The target is a glutaredoxin domain-containing protein from Clostridium botulinum, with the sequence: MIKVIGKENCPKCYITKKRLTDNEINFQYIDFEKDLNEKEQNEYISIARKQGQMALPLLFKNNTLVKTEDIL

The starting binder is an antibody Fv, made of heavy and light variable domains: VH: QVQLQQSGAELAKPGASVNLSCKASGYTFTSQGMHWVKQRPGQGLEWIGYINPKTGDTSYNQQFKDKATLTADKSSSTAYMQLSRLTYEDSSVYYCARAYQEEDDDIFYMDVWGTGTTVTVSS VL: DVLMTQIPLSLPVSLGDQASISCRSSQNLQYSGGDNLLEWYLQKPGQSPKLLIYKATNRFSGVPDRFSGSGSGTDFTLKISRVEAEDLGVYYCFQDYYFTGTFGSGTKLEIK

Backbone model:
Amino acid sequence: MIKVIGKENCPKCYITKKRLTDNEINFQYIDFEKDLNEKEQNEYISIARKQGQMALPLLFKNNTLVKTEDIL
Amino acid sequence: QVQLQQSGAELAKPGASVNLSCKASGYTFTSQGMHWVKQRPGQGLEWIGYINPKTGDTSYNQQFKDKATLTADKSSSTAYMQLSRLTYEDSSVYYCARAYQEEDDDIFYMDVWGTGTTVTVSS
Amino acid sequence: DVLMTQIPLSLPVSLGDQASISCRSSQNLQYSGGDNLLEWYLQKPGQSPKLLIYKATNRFSGVPDRFSGSGSGTDFTLKISRVEAEDLGVYYCFQDYYFTGTFGSGTKLEIK
């Protein structure tokens, strides 16, 4: 199960969705700002920061943070 | 001792590009992130962006996303910032700063700063 | 984007005075688990910035105990209990919580 956390006005989020779609990979898209409450936002921020990542989108494979290249 | 050694002053013409370097020593380069910061003469600090040297992942201030490109060379323990399409407003001192993070922690802070590289854009 | 509003922009003091600098964030910086991800930096004339406070209240190694940080959520304060000549310079608050970094505009601490 692939999960993508993104936001509006995020070119990398758009490109990531397009790459997954073009490669026929099913994924759930979650909008960080619209779909998450503050507690959920904080949890995702913490996961990203522990891996030294400060950017959206975040990609998860089976609840493990991954890079797009690891899926494709 | 942890140190960040920045490259020397740059003099460039409008429209040109420059490549600034920030060589890290005294720690494992890929274990910590790097911020880049701009300061115009007599002005405050502006955050440009961040790079994770292990992964190459970057984050940019929106105002700099078309101006600055951050890269890192693991083999030389050096972070780079390229500034493109220079204008007079790019004349500034540019700092690199290590984003220190304890293992498995989500807290960053800039504990070590470079001495800055002055870029002067003139005709 | 997270906006950081810093007041005052200039803070004239006499040596030995208490100084107080305010920083307000447009977004909540209090993290799940209670930490506030707000930092204070000092840039002395002609020098690179140096870290004073992280997590809003934690003094960095070697920072004198006359410096203290306080606040939570969106409102933060840096206090200097007795200003010394070595404390003069420009103070900046900083956050990098929401995937981008933002400095406050700076507060110049100066004599008189």

Binder residues carry the prefix H: or L: for their chain, and target residues carry none. Numbering is sequential along each chain and follows no antibody scheme. All effects here are computational: structures and outcomes alike come from prediction, not from an assay.

The site combines a helical stretch, from Glu38 to Gln51, with the loop from Gly52 to Leu56 and nearby Phe32. In the starting model, the light chain covers a hydrophobic patch around Ile45 and Met54 and pairs with the charge of Arg49, while the heavy chain forms hydrogen bonds to exposed backbone where helix gives way to loop. Each variant is built on, and compared with, the best design so far, called the template.

## Variant 1: L:F99I

The change modeled here is L:F99I, and it appears to impair binding severely. In the template, L:Phe99 of CDR-L3 lies against Phe32, Ile45, Met54, Ala55 and Leu56. With isoleucine, the binder cannot be placed reliably. The smaller, branched side chain is still hydrophobic, but probably cannot span this patch as a flat ring does. The template is kept.

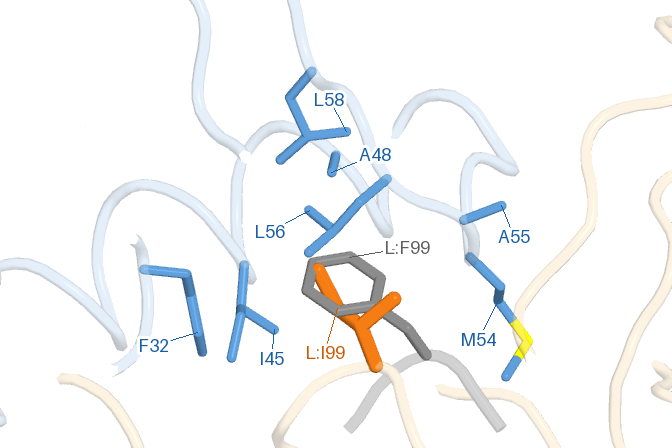
L:F99I near Phe32, Ile45 and Met54, with the old side chain in gray, the new one in orange and target residues in blue. Only one of the repeated predictions is pictured each time, with dashes for its possible hydrogen bonds; a bond that most other predictions lack is treated as absent in the text.

## Variant 2: L:D96S

If L:D96S were made, binding would probably be compromised. L:Asp96, in CDR-L3, forms a salt bridge and a backbone hydrogen bond with Arg49 and rests against Met54. The serine variant has no dependable modeled complex, plausibly because a neutral hydroxyl cannot balance the arginine's charge. The aspartate stays.

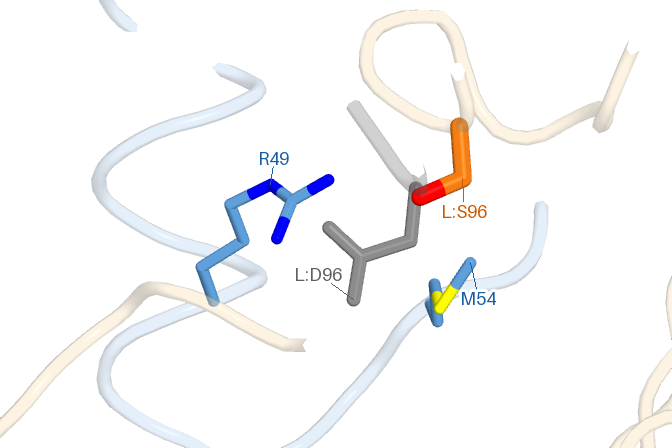
L:D96S beside target residues Arg49 and Met54.

## Variant 3: H:D57S

Provided H:D57S is present, the binder's hold on the target is predicted to tighten. H:Asp57, in CDR-H2, only grazes Gln53, and serine only grazes Gln53 and Ala55, so the contacts do little to explain the gain. Removing an unpaired charge from the rim may lower the cost of displacing water. This variant becomes the template.

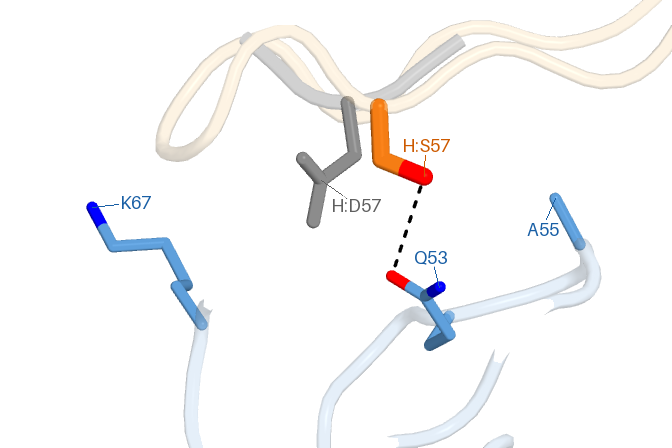
H:D57S with target residues Gln53, Ala55 and Lys67.

## Variant 4: L:Y97P

L:Y97P in the binder greatly weakens predicted binding. L:Tyr97 of CDR-L3 leans on Asn42 and Ile45, whereas the proline variant yields no trustworthy arrangement on the target. Proline removes the aromatic ring, but also restricts the backbone, and may distort the loop that presents L:Asp96 and L:Phe99. The change is dropped.

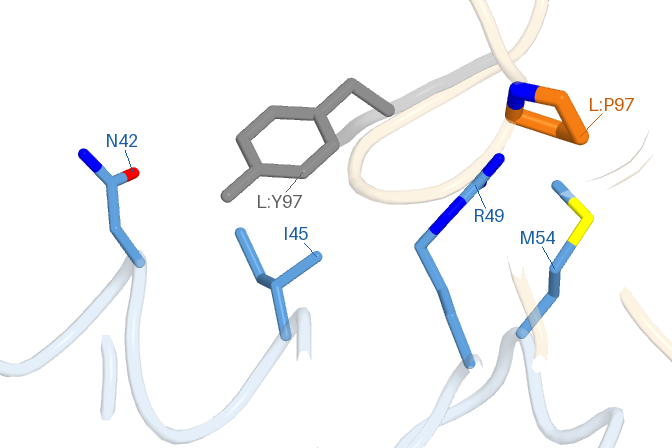
L:Y97P laid onto the template's pose, near Asn42, Ile45 and Arg49.

## Variant 5: L:F99V

When L:F99V is modeled, binding appears to suffer badly. The phenylalanine's packing across Phe32, Ile45 and the Met54 loop gives way to an uncertain placement of the binder. Valine is smaller still than isoleucine, and together the two results suggest that this patch needs the reach or shape of the ring. L:Phe99 is retained.

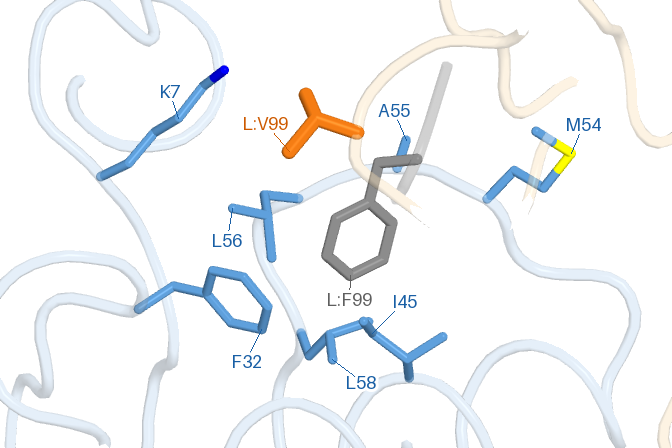
L:F99V superimposed on the template's pose, among Phe32, Ile45, Met54 and Leu56.

## Variant 6: L:N28K

Were L:N28K introduced, binding would be expected to improve. L:Asn28 of CDR-L1 makes a hydrogen bond to Glu38, and lysine replaces it with a salt bridge. A long, positive side chain suits this acidic end of the site, which likely accounts for the gain. Elsewhere, H:Asn52 settles against Gly52, and H:Ser59 loses its hydrogen bond to the Met54 backbone. The change joins H:D57S in the template.

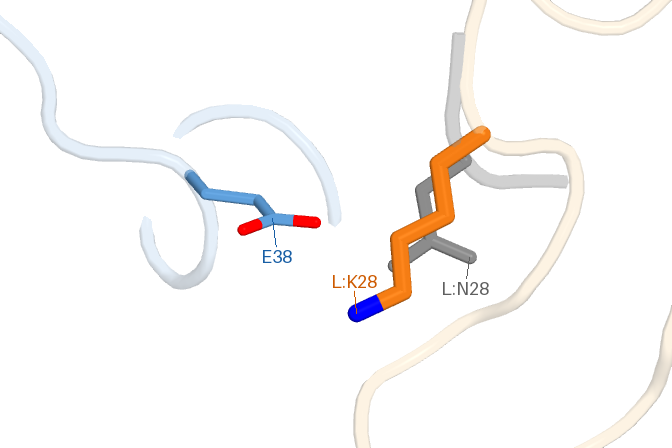
L:N28K opposite target residue Glu38.

## Variant 7: H:F108V

With H:F108V present, the binder's hold is predicted to loosen sharply. H:Phe108 of CDR-H3 covers Arg49, Gly52 and Met54, while valine scarcely reaches Arg49. In addition, H:Tyr50 loses its packing and hydrogen bond at Gly52, and H:Asn52 its bond to the Gln51 backbone. The ring thus seems both to fill space and to seat the target loop against CDR-H2. The template stands.

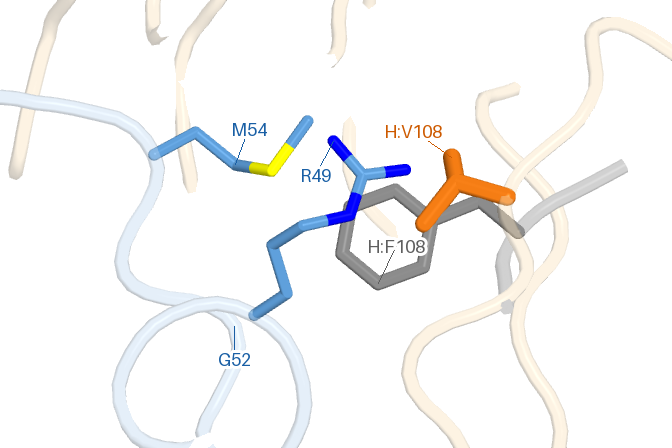
H:F108V with target residues Arg49, Gly52 and Met54.

## Variant 8: H:D106N

H:D106N, in CDR-H3, weakens computed binding. Asparagine keeps the aspartate's hydrogen bond to Ser46 and its backbone bond and packing with Arg49, but no longer lies closely against Ser46. H:Tyr50 and H:Asn52 also lose their packing against Gly52. Since the two side chains are so alike in shape, the negative charge may matter near Arg49 and Lys50, even without a modeled salt bridge. The aspartate is kept.

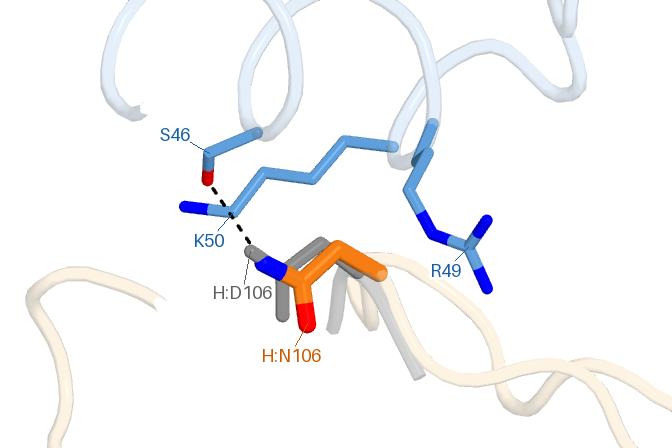
H:D106N alongside Ser46, Arg49 and Lys50 of the target.

## Variant 9: H:F108W and L:Y98F

Modeled together, H:F108W and L:Y98F appear to enhance binding. Tryptophan meets Arg49, Gly52 and Met54, just as phenylalanine does, and L:Phe98 in CDR-L3 preserves the tyrosine's contact with Ile45. H:Ser59 regains its bond to the Met54 backbone, while H:Asp106 ceases to pack against Arg49. A broader ring may fill the center better, or losing a hydroxyl may suit nonpolar Ile45, but neither change is tested alone. Both enter the template.

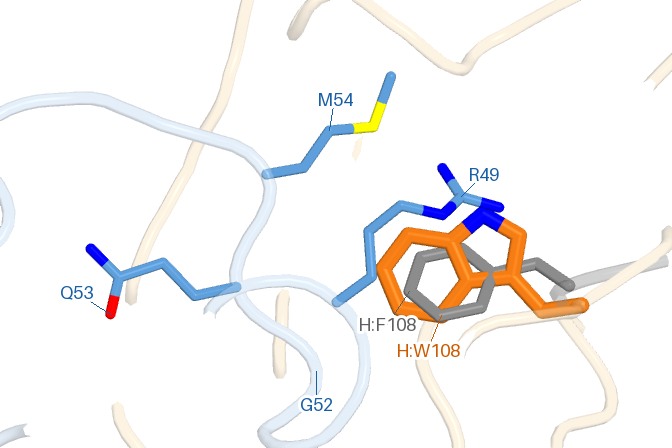
H:F108W with Arg49, Gly52, Gln53 and Met54 of the target.

## Variant 10: H:S57D and H:S59D

If H:S57D and H:S59D were both made in CDR-H2, predicted binding would decline. The first reverses an earlier favorable change and leaves only a glancing contact with Gln53. The second keeps packing against Met54 and adds Ala55, but gives up serine's hydrogen bond to the Met54 backbone. H:His35 gains contact with Met54, and H:Asn52 loses its bond to Gln51. Acidic groups may be poorly suited to this uncharged loop, although their effects cannot be separated here. Neither is carried forward.

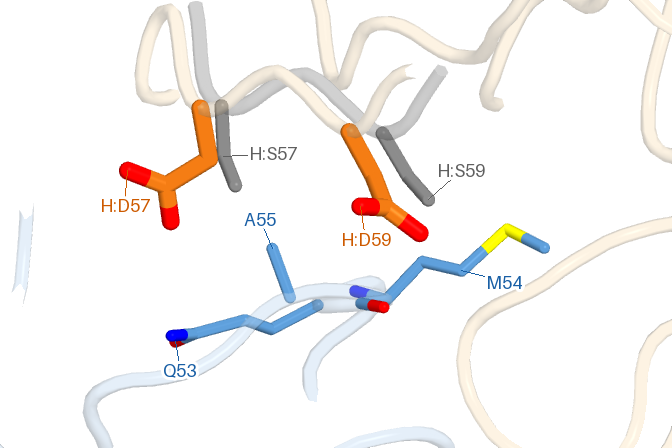
H:S57D and H:S59D next to Gln53, Met54 and Ala55.

## Variant 11: H:S59M

Once H:S59M is in place, the hold on the target is expected to slacken greatly. Methionine touches Met54 and Ala55 but lacks serine's hydrogen bond to the Met54 backbone. H:Ser57 gains a bond to Gln53, and L:Tyr31 parts from Asn42. As with aspartate, extra packing comes at the expense of the backbone bond, which suggests that a small hydroxyl side chain fits best here. The serine remains.

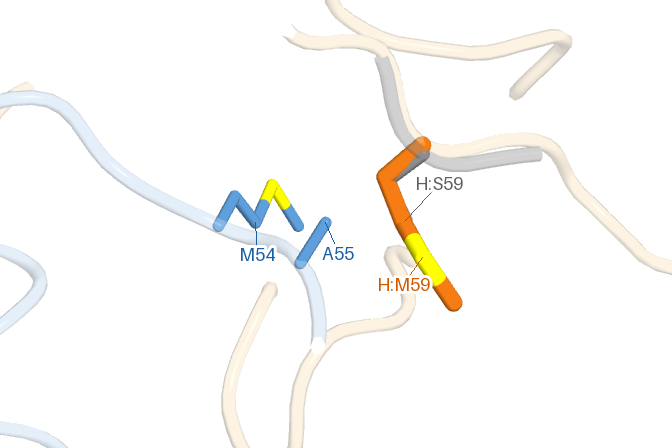
H:S59M beside target residues Met54 and Ala55.

## Variant 12: H:D105Y and H:D106I

H:D105Y with H:D106I, both in CDR-H3, strongly weakens predicted binding. In the template, H:Asp105 merely brushes Arg49 and Lys50, whereas H:Asp106 bonds to Ser46, packs against Ser46 and Lys50, and makes a backbone bond with Arg49. The variant has no reliable pose. Removing two acids probably spoils the match to this polar, basic surface, though the share of each is unknown. The template is unchanged.

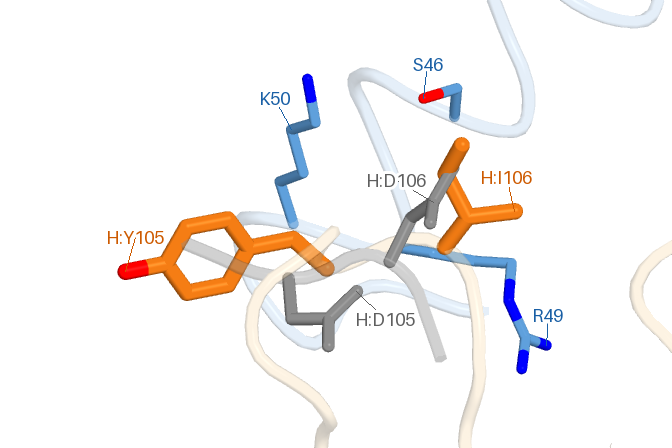
H:D105Y and H:D106I laid onto the template's pose, near Ser46, Arg49 and Lys50.

## Variant 13: H:N52T and H:W108H

This case models H:N52T with H:W108H, and the pair appears to impair binding heavily. H:Asn52 of CDR-H2 bonds to the backbone of Gln51 and Gly52, but threonine reaches only Gly52. Histidine retains tryptophan's contact with Met54 and loses Arg49 and Gly52. The bonds from H:Tyr50 and H:Ser59 to the target backbone also vanish, as does the packing of framework residue H:Trp47 against Met54, although H:Ser57 gains a bond to Gln53. Either smaller side chain could unsettle the fit around the loop, and neither is adopted.

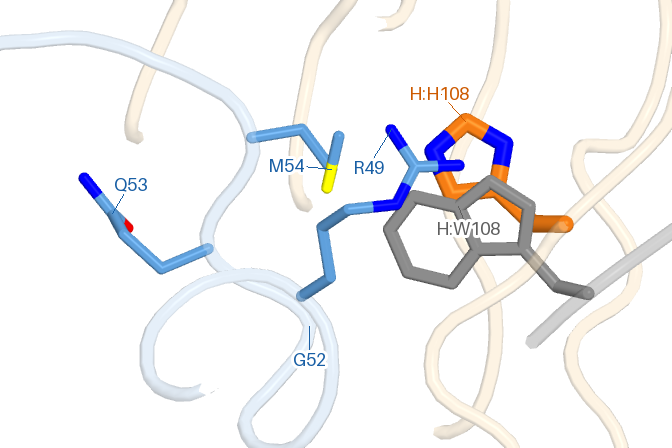
H:W108H with target residues Arg49, Gly52, Gln53 and Met54.

## Variant 14: L:Y31F

If L:Y31F were made, modeled binding would be essentially untouched. L:Tyr31 of CDR-L1 rests on Asn42, and phenylalanine rests on Ile45 and Arg49 instead. The hydroxyl seems dispensable, with one set of helix contacts standing in for another. The template keeps its tyrosine.

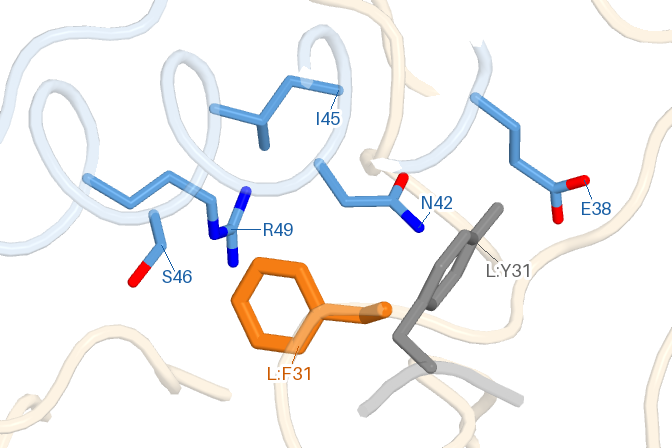
L:Y31F along the target helix, including Asn42, Ile45 and Arg49.

## Variant 15: L:Y97L

With L:Y97L present, the binder's hold is predicted to stay about the same. L:Tyr97 now bonds to the Asn42 backbone and lies against Ile45 and Arg49, whereas leucine only skims the latter two. New packing of H:Asp106 against Arg49 and L:Tyr31 against Ser46 may compensate. This tolerance suggests that proline's effect here owes more to backbone geometry than to the missing ring. The change is not taken up.

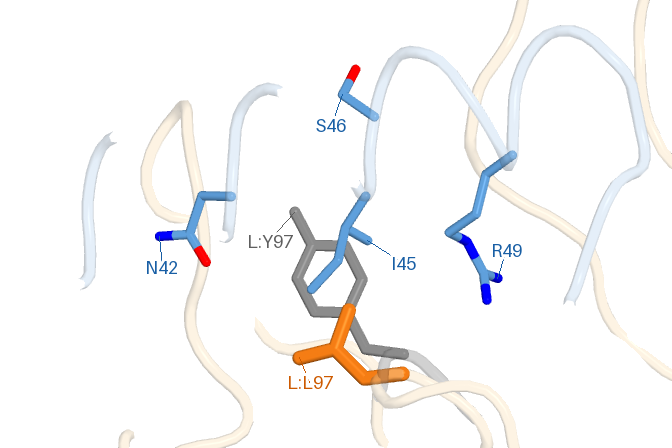
L:Y97L near Asn42, Ile45, Ser46 and Arg49.

## Variant 16: H:N52E

H:N52E in the binder makes computed binding far weaker. Asparagine's bonds to the Gln51 and Gly52 backbone give way to a bond from glutamate to the Met54 backbone. H:Tyr50 and H:Ser59 lose their bonds to the loop, and H:Trp47 leaves Met54. New contacts arise between H:Lys65 and Asn9, H:Asp106 and Arg49, and L:Tyr31 and Ser46, but do not make up the loss. The longer, charged side chain seemingly shifts CDR-H2 out of register with the loop. The asparagine stays.

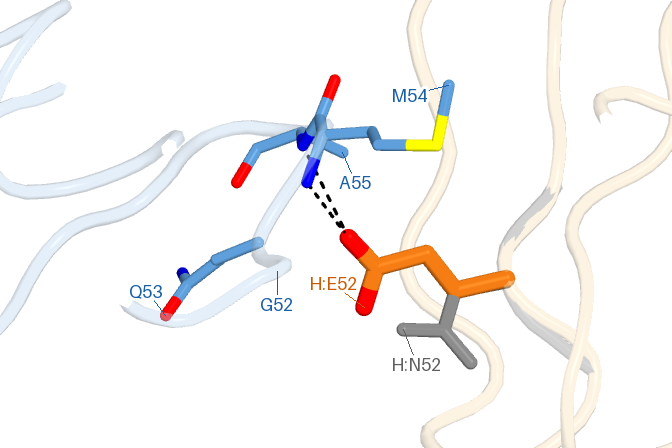
H:N52E with the template binder laid onto the new pose, beside Gly52, Gln53, Met54 and Ala55.

## Variant 17: H:D106L and L:Y97F

The changes modeled are H:D106L and L:Y97F, and they appear to impair binding greatly. No credible complex emerges, but chemically leucine cannot reproduce the side-chain bond to Ser46, and phenylalanine lacks the hydroxyl of the tyrosine that bonds to Asn42. The earlier single changes make the loss of H:Asp106 the likelier cause, though this pair does not establish it. Both changes are discarded.

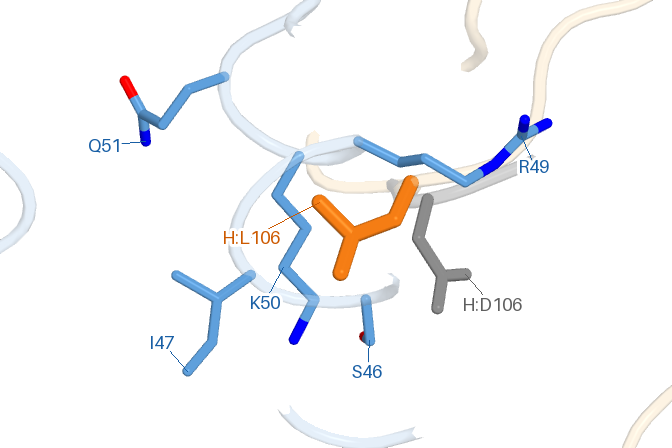
H:D106L superimposed on the template's pose, near Ser46, Arg49 and Lys50.

## The resulting design and the target's preferences

The best design is variant 9, which carries H:D57S, H:F108W, L:N28K and L:Y98F. Its interface is modeled with confidence, and it is predicted to bind far better than the starting antibody.

Its sequence is: VH: QVQLQQSGAELAKPGASVNLSCKASGYTFTSQGMHWVKQRPGQGLEWIGYINPKTGSTSYNQQFKDKATLTADKSSSTAYMQLSRLTYEDSSVYYCARAYQEEDDDIWYMDVWGTGTTVTVSS VL: DVLMTQIPLSLPVSLGDQASISCRSSQKLQYSGGDNLLEWYLQKPGQSPKLLIYKATNRFSGVPDRFSGSGSGTDFTLKISRVEAEDLGVYYCFQDYFFTGTFGSGTKLEIK

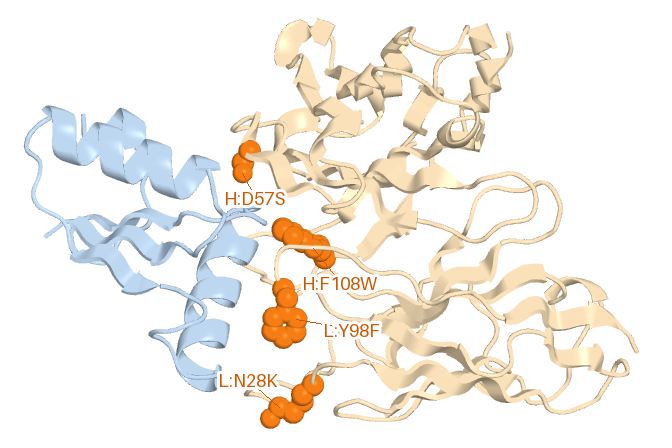
The whole final complex, with the target in pale blue, the binder in pale orange and side chains that differ from the start as orange spheres.

The predictions favor two large aromatic anchors around Met54: phenylalanine at L:99, facing the patch that includes Phe32, Ile45 and Leu56, and tryptophan or phenylalanine at H:108, over Arg49 and Gly52. Around them, they favor complementary charges, with L:Asp96 paired to Arg49, H:Asp106 bonded to Ser46 near Lys50, and L:Lys28 reaching Glu38. The backbone from Gln51 to Met54 is best met by neutral hydrogen-bonding groups, namely H:Tyr50 and the compact H:Asn52 and H:Ser59, with serine preferred to aspartate at nearby H:57.

There is more latitude along the helix, where L:31 accepts phenylalanine and L:97 accepts leucine. The changes to avoid, on these predictions, are smaller branched residues at either aromatic anchor, proline at L:97, removal of the acids at L:96 and H:106, and longer or acidic side chains where CDR-H2 meets the target loop.